# Nanobody mutations against an Actinomycetes carrier domain

Greasy side chains offer few directional bonds, so a binder has to recognise them largely by shape while accommodating any charges nearby. That was the problem at this site on a carrier domain-containing protein from Actinomycetes, where methionine, valine and leucine lay among glutamates and a lysine. All structures and binding effects here are a prediction model's estimates, and none was measured.

Target sequence: MTAEQTSEVAPVSAESVEAALLGFLGERVSTDITPDQDLFGSGLVSSMFAMQLVVHLEETYDIAIIGPELKLDNFRTVQSMTALVLRLRQAAGPVSGA

Starting nanobody: QVQLVETGGGLVQAGGSLRLSCAASGNSISDLPVGWYRQAPGKQRELVAAILGEDFTVYADSVQGRFTISRDNAKNAVYLQMNSLTPEDTAVYFCNAVLSLRSWFTGRDQYWGQGTQVTVSS

Folding the sequences together gives this model.
Amino acid sequence: MTAEQTSEVAPVSAESVEAALLGFLGERVSTDITPDQDLFGSGLVSSMFAMQLVVHLEETYDIAIIGPELKLDNFRTVQSMTALVLRLRQAAGPVSGA
Amino acid sequence: QVQLVETGGGLVQAGGSLRLSCAASGNSISDLPVGWYRQAPGKQRELVAAILGEDFTVYADSVQGRFTISRDNAKNAVYLQMNSLTPEDTAVYFCNAVLSLRSWFTGRDQYWGQGTQVTVSS
């Protein structure tokens, strides 16, 4: 039922964000990704792709990633990105734009 | 409002180095995404490097390992250190600052400098 009520959908969950990011990254890299894997230290993600990933998160979750939030550690793992998305969605609210 | 001025361009021999500066006046750029773009004759403007925060740097593949972007918040400035230059690096280099990465999509709250010419002779 919740999938059909977009204007009244429950807040984005950690589980849904994590699953979406794992799927998105899995299509981009040929290696299985775990939520706690360091994407930059392992060389799985280039710096240019990392920038595209920031934009992807902003567009997908209708959040603004600005100022202190643009720090590399927030994007180092799927877990870190999930926490960032949830934090920014809660602060900005579902009806707030970029 | 932010006004950006690029300096540091010039003529340099292949293998040489240059350091470009992007100084901001008006509002601070210390937490803003700042990028260096370049445009060679007959080509489209392309992103060369960006600094998205304190330590989140981005490089085009063609300059990775040769160019280093950095930020000096006390001077309200961003720098591009360019090493091992080749004639293919010849272009006008532009500094760009945005309020957020989404600003590139909306076309609002983007600030561009006038550009500085870099010419690399063989």

Residues are numbered sequentially along each chain, without an antibody scheme. Every mutation was made in the binder, on the best design so far, called the baseline.

## p.Phe56Tyr and p.Arg102Lys

Binder Phe56, in CDR2, lay against target Ala50, Val54, Leu72 and Phe75, while Arg102, in CDR3, touched target Glu58. The design was predicted to bind more weakly than the starting nanobody and was dropped. Tyr56 hydrogen-bonded to the target's Ala50 backbone, and Lys102 moved to target Val55. The new bond may not have repaid the cost of burying a hydroxyl, though either mutation could have been responsible.

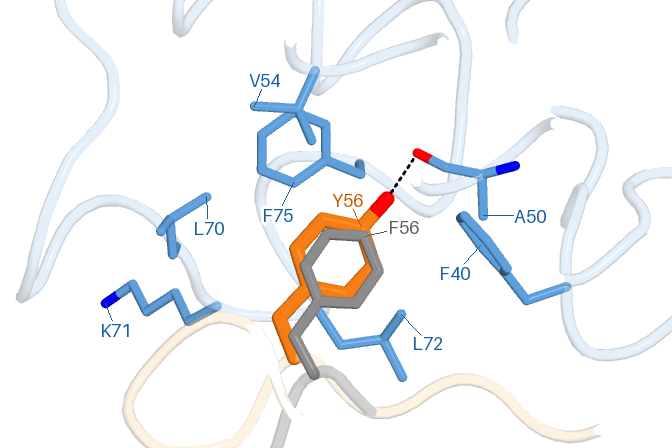
Position 56 in p.Phe56Tyr, with the old side chain gray, the new one orange, and target residues including Ala50, Val54 and Phe75 blue. Each close-up shows one of several predicted models, with close polar atoms joined by dashes; the text follows the consensus of the predictions, so the two can differ.

## p.Gly53Asn and p.Glu54Met

Both CDR2 residues only grazed target Leu70. Computed binding stayed about level, and the baseline stood. Asn53 rested on target Leu70 and hydrogen-bonded to the Gly67 backbone, while Met54 found no lasting partner. The added contacts brought no evident net benefit.

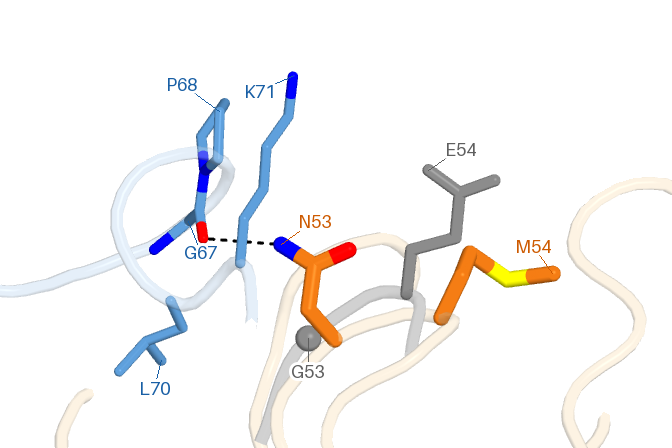
The p.Gly53Asn and p.Glu54Met sites beside target Gly67, Pro68, Leu70 and Lys71.

## p.Phe56Tyr and p.Tyr59Lys

Binder Phe56 occupied its hydrophobic patch, and Tyr59, also in CDR2, made a backbone hydrogen bond to target Ser47. This pair scored below the baseline and was set aside. Lys59 kept that bond and Tyr56 again bonded to the target's Ala50 backbone, but binder Arg102 left target Glu58. Suspicion fell on the recurring tyrosine, without isolating it.

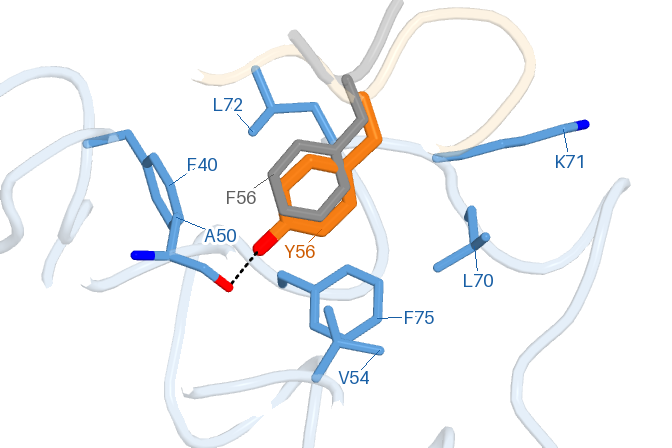
Close-up of p.Phe56Tyr among target Ala50, Val54, Leu70, Lys71 and Phe75.

## p.Trp104Leu

The large CDR3 indole of Trp104 leaned on target Met51. With leucine there, the nanobody was predicted to bind more tightly, and it became the baseline. Leu104 only brushed the methionine, while binder Arg102 gained a hydrogen bond to the target's Glu58 backbone. The smaller side chain may have let the loop settle more comfortably.

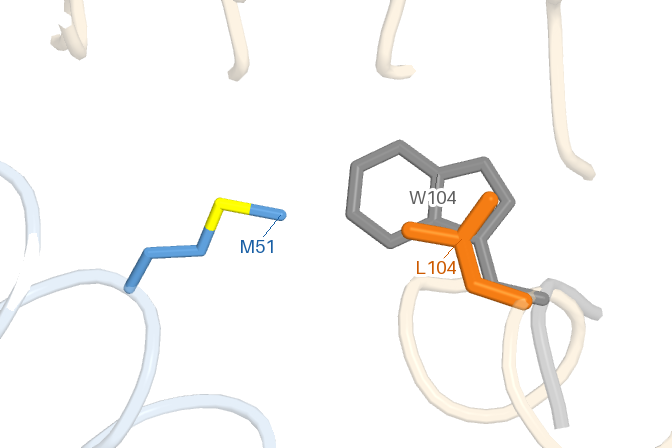
The p.Trp104Leu site next to target Met51.

## p.Tyr59Phe and p.Phe105Leu

Binder Tyr59 held target Ser47 through its backbone, and Phe105, in CDR3, touched target Val55. The modelled interface improved, and both mutations were carried forward. Phe59 kept the backbone bond, while Leu105 lay against target Met51 and Gln52. Binder Arg102 exchanged target Glu58 for Val55 and a salt bridge with Glu59, and framework Leu47 left target Met51. A better-seated CDR3 was a plausible cause, but neither mutation was tested alone.

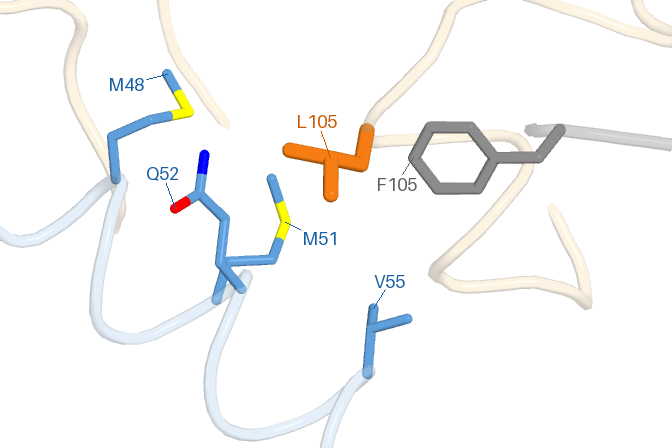
View of p.Phe105Leu with target Met48, Met51, Gln52 and Val55, the old binder laid onto the new pose.

## p.Val58Phe and p.Arg102Tyr

Val58, in CDR2, sat against target Ser47, Met48 and Met51, while binder Arg102 paired with target Glu59. Computed binding fell sharply, so the baseline remained. Phe58 reached the same partners as valine, but Tyr102 only skimmed the helix, and binder Leu47 lost target Met48. The missing salt bridge, crowding by the new ring at 58, or both could have mattered.

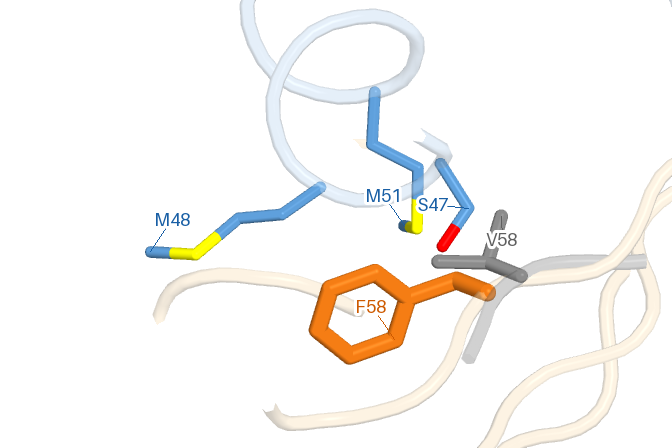
The p.Val58Phe site facing target Ser47, Met48 and Met51.

## p.Leu52Ala and p.Asp55Trp

In CDR2, Leu52 spanned target Met51 and Leu70, and Asp55 hydrogen-bonded to the target's Leu72 backbone. The pair was predicted to be severely damaging and was discarded. Ala52 scarcely reached target Leu70, Trp55 made no stable contact, and binder Phe56 lost target Leu72 and Phe75. Together the mutations seemed to unseat the loop.

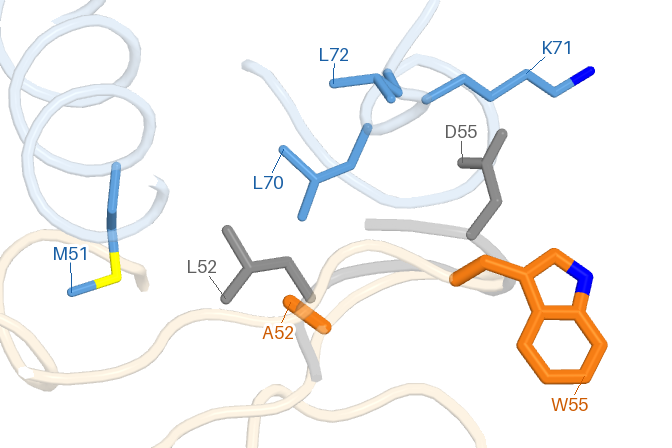
The p.Leu52Ala and p.Asp55Trp sites near target Met51, Leu70, Lys71 and Leu72.

## p.Phe56Tyr

In this baseline, binder Phe56 nestled among target Ala50, Val54, Leu70, Lys71, Leu72 and Phe75. The lone mutation scored far below the baseline and was not kept. Tyr56 retained only target Lys71, Leu72 and Phe75. Since the sole difference was a hydroxyl, this largely nonpolar pocket apparently suited the extra length and polarity poorly.

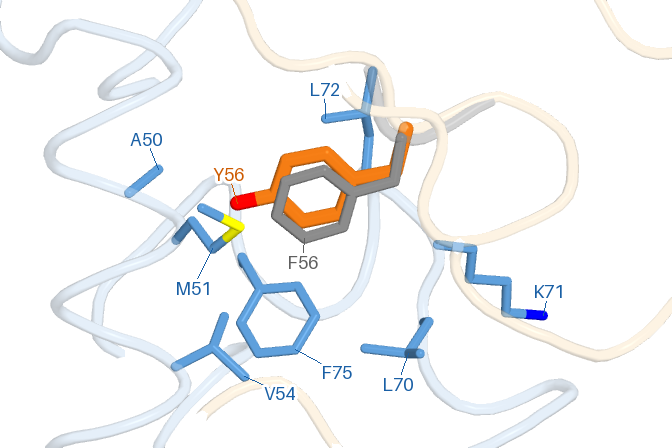
Close-up of p.Phe56Tyr with target Ala50, Val54, Lys71, Leu72 and Phe75.

## p.Leu52Glu

Binder Leu52 lay between target Met51 and Leu70. With glutamate, the design was predicted to bind much more weakly and was dropped. Glu52 touched only target Leu70, binder Asp55 lost its hydrogen bond, and binder Phe56 slipped off target Ala50. Placing a carboxylate between greasy side chains probably cost it water without supplying a partner.

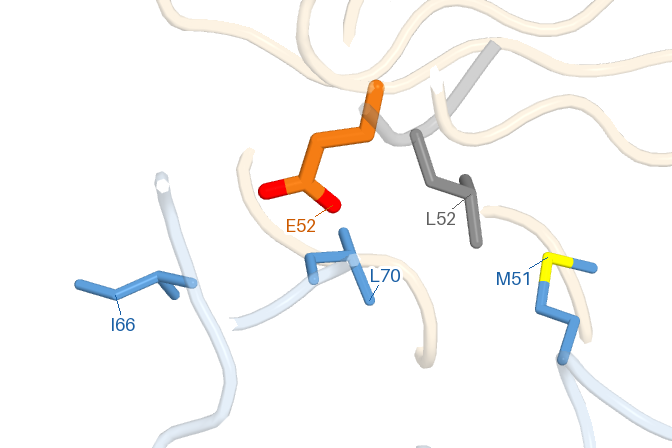
The p.Leu52Glu site beside target Met51, Ile66 and Leu70.

## p.Phe56Leu and p.Phe59Ile

Binder Phe56 filled its pocket, and Phe59 made the backbone bond to target Ser47. The modelled interface deteriorated greatly, leaving the baseline in place. Ile59 preserved the bond, but Leu56 no longer reached target Ala50 or Val54. Hydrophobicity without the ring's reach may have been insufficient, although the isoleucine could also have contributed.

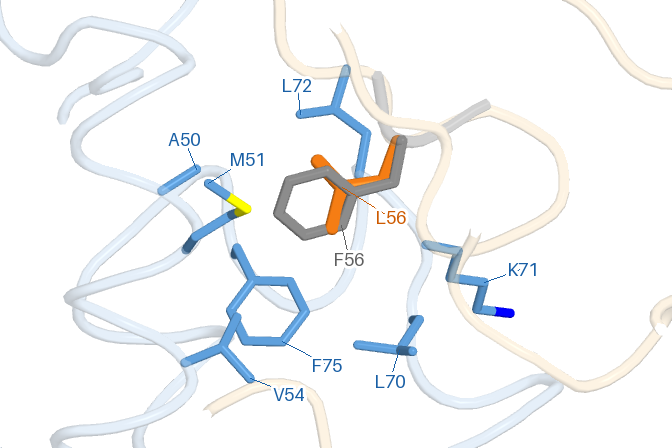
View of p.Phe56Leu among target Ala50, Val54, Leu70, Leu72 and Phe75.

## p.Asp55Glu and p.Arg102Gln

Binder Asp55 bonded to the target's Leu72 backbone, while Arg102 touched target Val55 and paired with Glu59. Computed binding went down, and neither mutation was retained. The longer Glu55 found no steady partner, and neutral Gln102 only grazed target Val55 and Glu59. Either lost polar interaction could have accounted for the decline.

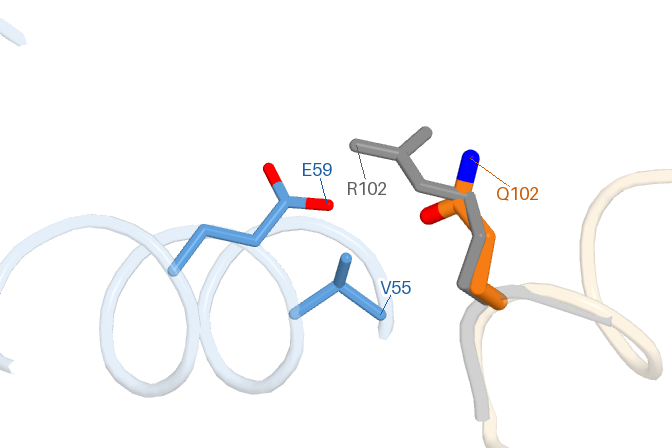
The p.Arg102Gln site opposite target Val55 and Glu59.

## p.Phe56Ser and p.Arg102Tyr

These mutations replaced the binder ring lying against target Val54 and Phe75 and the arginine paired with target Glu59. The design scored far below the baseline and was discarded. Ser56 made only glancing contact with target Leu72, Tyr102 kept just target Val55, and binder Leu52 lost target Met51. An emptied pocket and a missing charge pair were both likely costs.

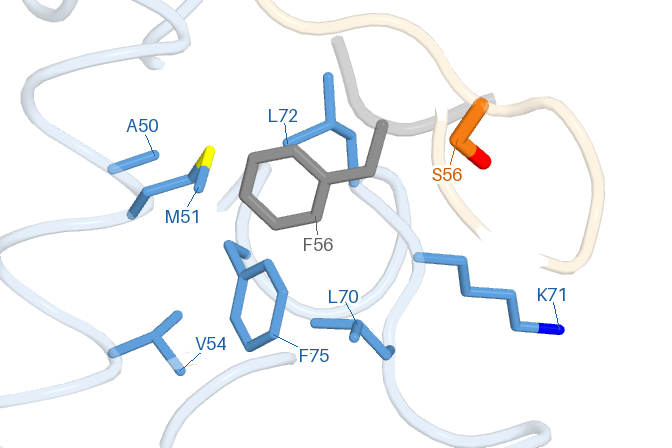
Close-up of p.Phe56Ser with target Ala50, Val54, Leu72 and Phe75.

## p.Leu101Phe and p.Arg102Leu

In CDR3, Leu101 rested on target Val54, and Arg102 on target Val55 and Glu59. This combination was predicted to be highly damaging and was not adopted. Phe101 extended to target Glu58 and Leu70, while Leu102 held only target Val55, and binder Asp55 lost its hydrogen bond. The wider hydrophobic contact apparently could not offset the lost polar interactions, or itself strained the fit.

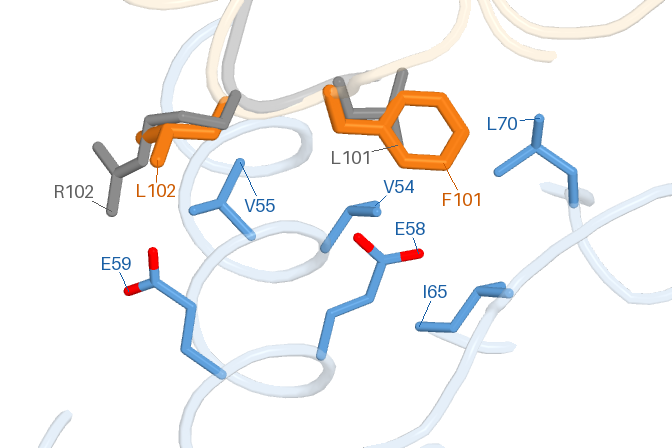
The p.Leu101Phe and p.Arg102Leu sites near target Val54, Val55, Glu58, Glu59 and Leu70.

## p.Phe59Tyr and p.Leu105Tyr

Binder Phe59 bonded to target Ser47 through its backbone, and Leu105 touched target Met51 and Gln52. Weaker binding was predicted, so the baseline held. Tyr59 kept the bond, but Tyr105 lay on target Val55, as phenylalanine once had. Binder Arg102 lost its salt bridge and binder Leu104 left target Met51. A ring at 105 may have displaced CDR3, though position 59 changed too.

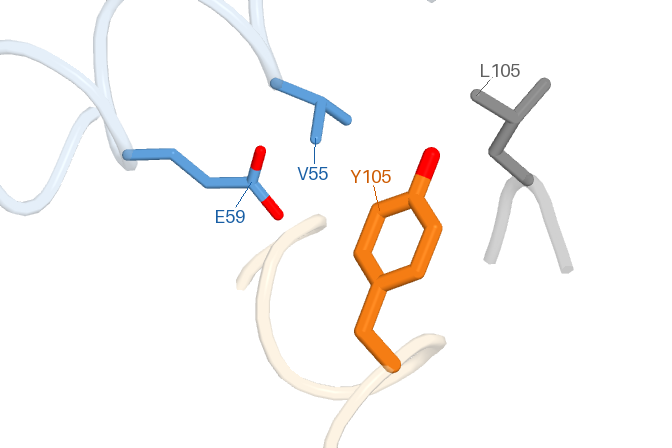
View of p.Leu105Tyr with target Val55 and Glu59, the old binder laid onto the new pose.

## p.Gly53Phe and p.Leu99Arg

Binder Gly53 hardly touched target Leu70, and Leu99, in CDR3, had no stable target contact. The pair was predicted to be advantageous and became the baseline. Phe53 spread across target Gly67, Pro68, Leu70 and Lys71, while Arg99 found no steady partner. Binder Leu101 gained target Leu70, and binder Asp55 gave up its hydrogen bond. The newly covered surface was the likelier explanation, but an indirect effect of the arginine could not be excluded.

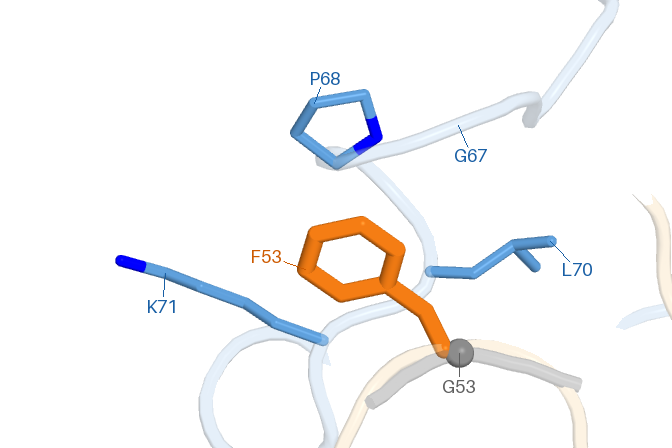
The p.Gly53Phe site against target Gly67, Pro68, Leu70 and Lys71.

## p.Phe56Trp and p.Phe59Tyr

Binder Phe56 contacted target Ala50, Val54, Leu72 and Phe75, and Phe59 held the backbone bond to target Ser47. Computed binding dropped steeply, and the design was set aside. Tyr59 kept the bond, while Trp56 gained target Leu70 and Lys71 but lost Ala50. The indole may have been too broad to sit as phenylalanine did, though its effect was not isolated.

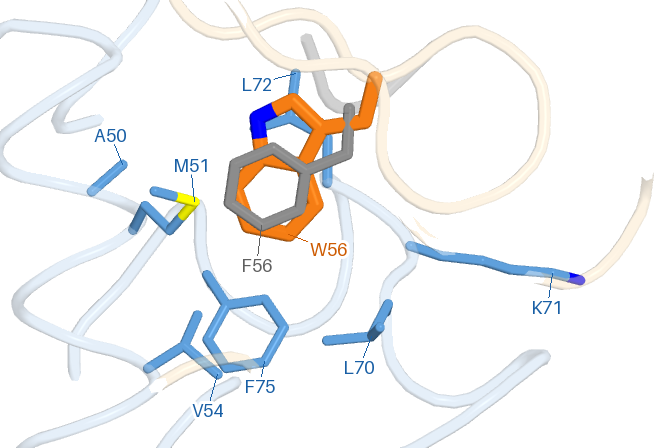
Close-up of p.Phe56Trp among target Ala50, Val54, Leu70, Lys71 and Phe75.

## p.Leu52Phe and p.Leu101Tyr

Both binder leucines touched target Leu70, and Leu52 also reached target Met51. The modelled interface deteriorated severely, so both leucines stayed. Phe52 kept the same partners, and Tyr101 spread along the target helix and hydrogen-bonded to its Glu58. However, binder Phe53 lost its packing on target Gly67 and Leu70, despite a new backbone bond to the latter, and binder Arg102 left target Val55. The two added rings probably crowded their neighbours.

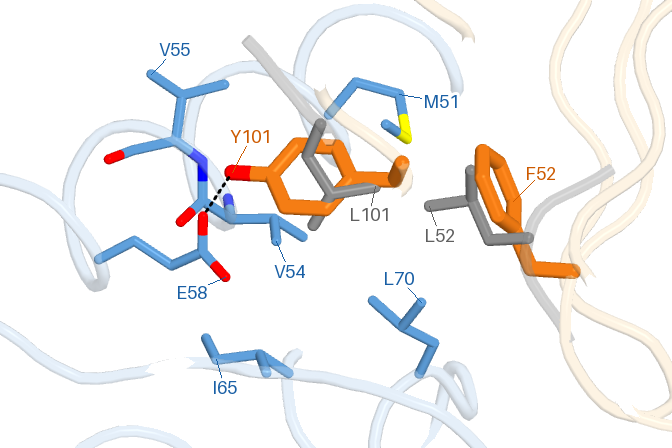
The p.Leu52Phe and p.Leu101Tyr sites with target Met51, Val54, Val55, Glu58 and Leu70.

## The resulting nanobody

The best design carried p.Gly53Phe, p.Tyr59Phe, p.Leu99Arg, p.Trp104Leu and p.Phe105Leu. It was predicted to bind far more tightly than the starting nanobody, with a confidently modelled interface.

Final sequence: QVQLVETGGGLVQAGGSLRLSCAASGNSISDLPVGWYRQAPGKQRELVAAILFEDFTVFADSVQGRFTISRDNAKNAVYLQMNSLTPEDTAVYFCNAVRSLRSLLTGRDQYWGQGTQVTVSS

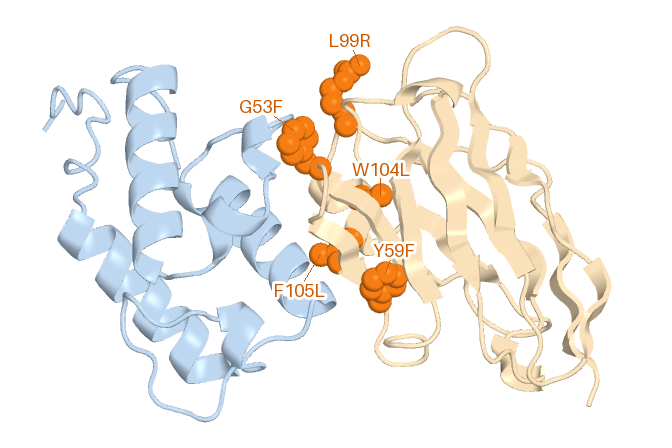
The whole final complex, with the target pale blue, the binder pale orange and side chains that differ from the start as orange spheres.

## What the target wants from a binder

The predictions favored a closely fitted hydrophobic surface. In CDR2, they called for Phe56 against target Ala50, Val54, Leu72 and Phe75, and Leu52 between target Met51 and Leu70. The best design also laid Phe53 over the target's Gly67 to Lys71 stretch and kept compact Val58 beside target Ser47, Met48 and Met51. Binder position 59 bonded to target Ser47 through its backbone with every side chain tried.

In CDR3, the predictions favored leucines at 101, 104 and 105, near target Leu70, Met51 and Gln52. They also favored Arg102, which supplied a positive charge for target Glu59. Every design replacing it scored lower, although each carried a second mutation.

The clearest things to avoid were a hydroxyl on the ring at binder position 56 and a negative charge at 52. Paired mutations also argued against resizing either side chain or putting rings at 58, 101 or 105. Extra contacts and hydrogen bonds did not by themselves raise predicted binding.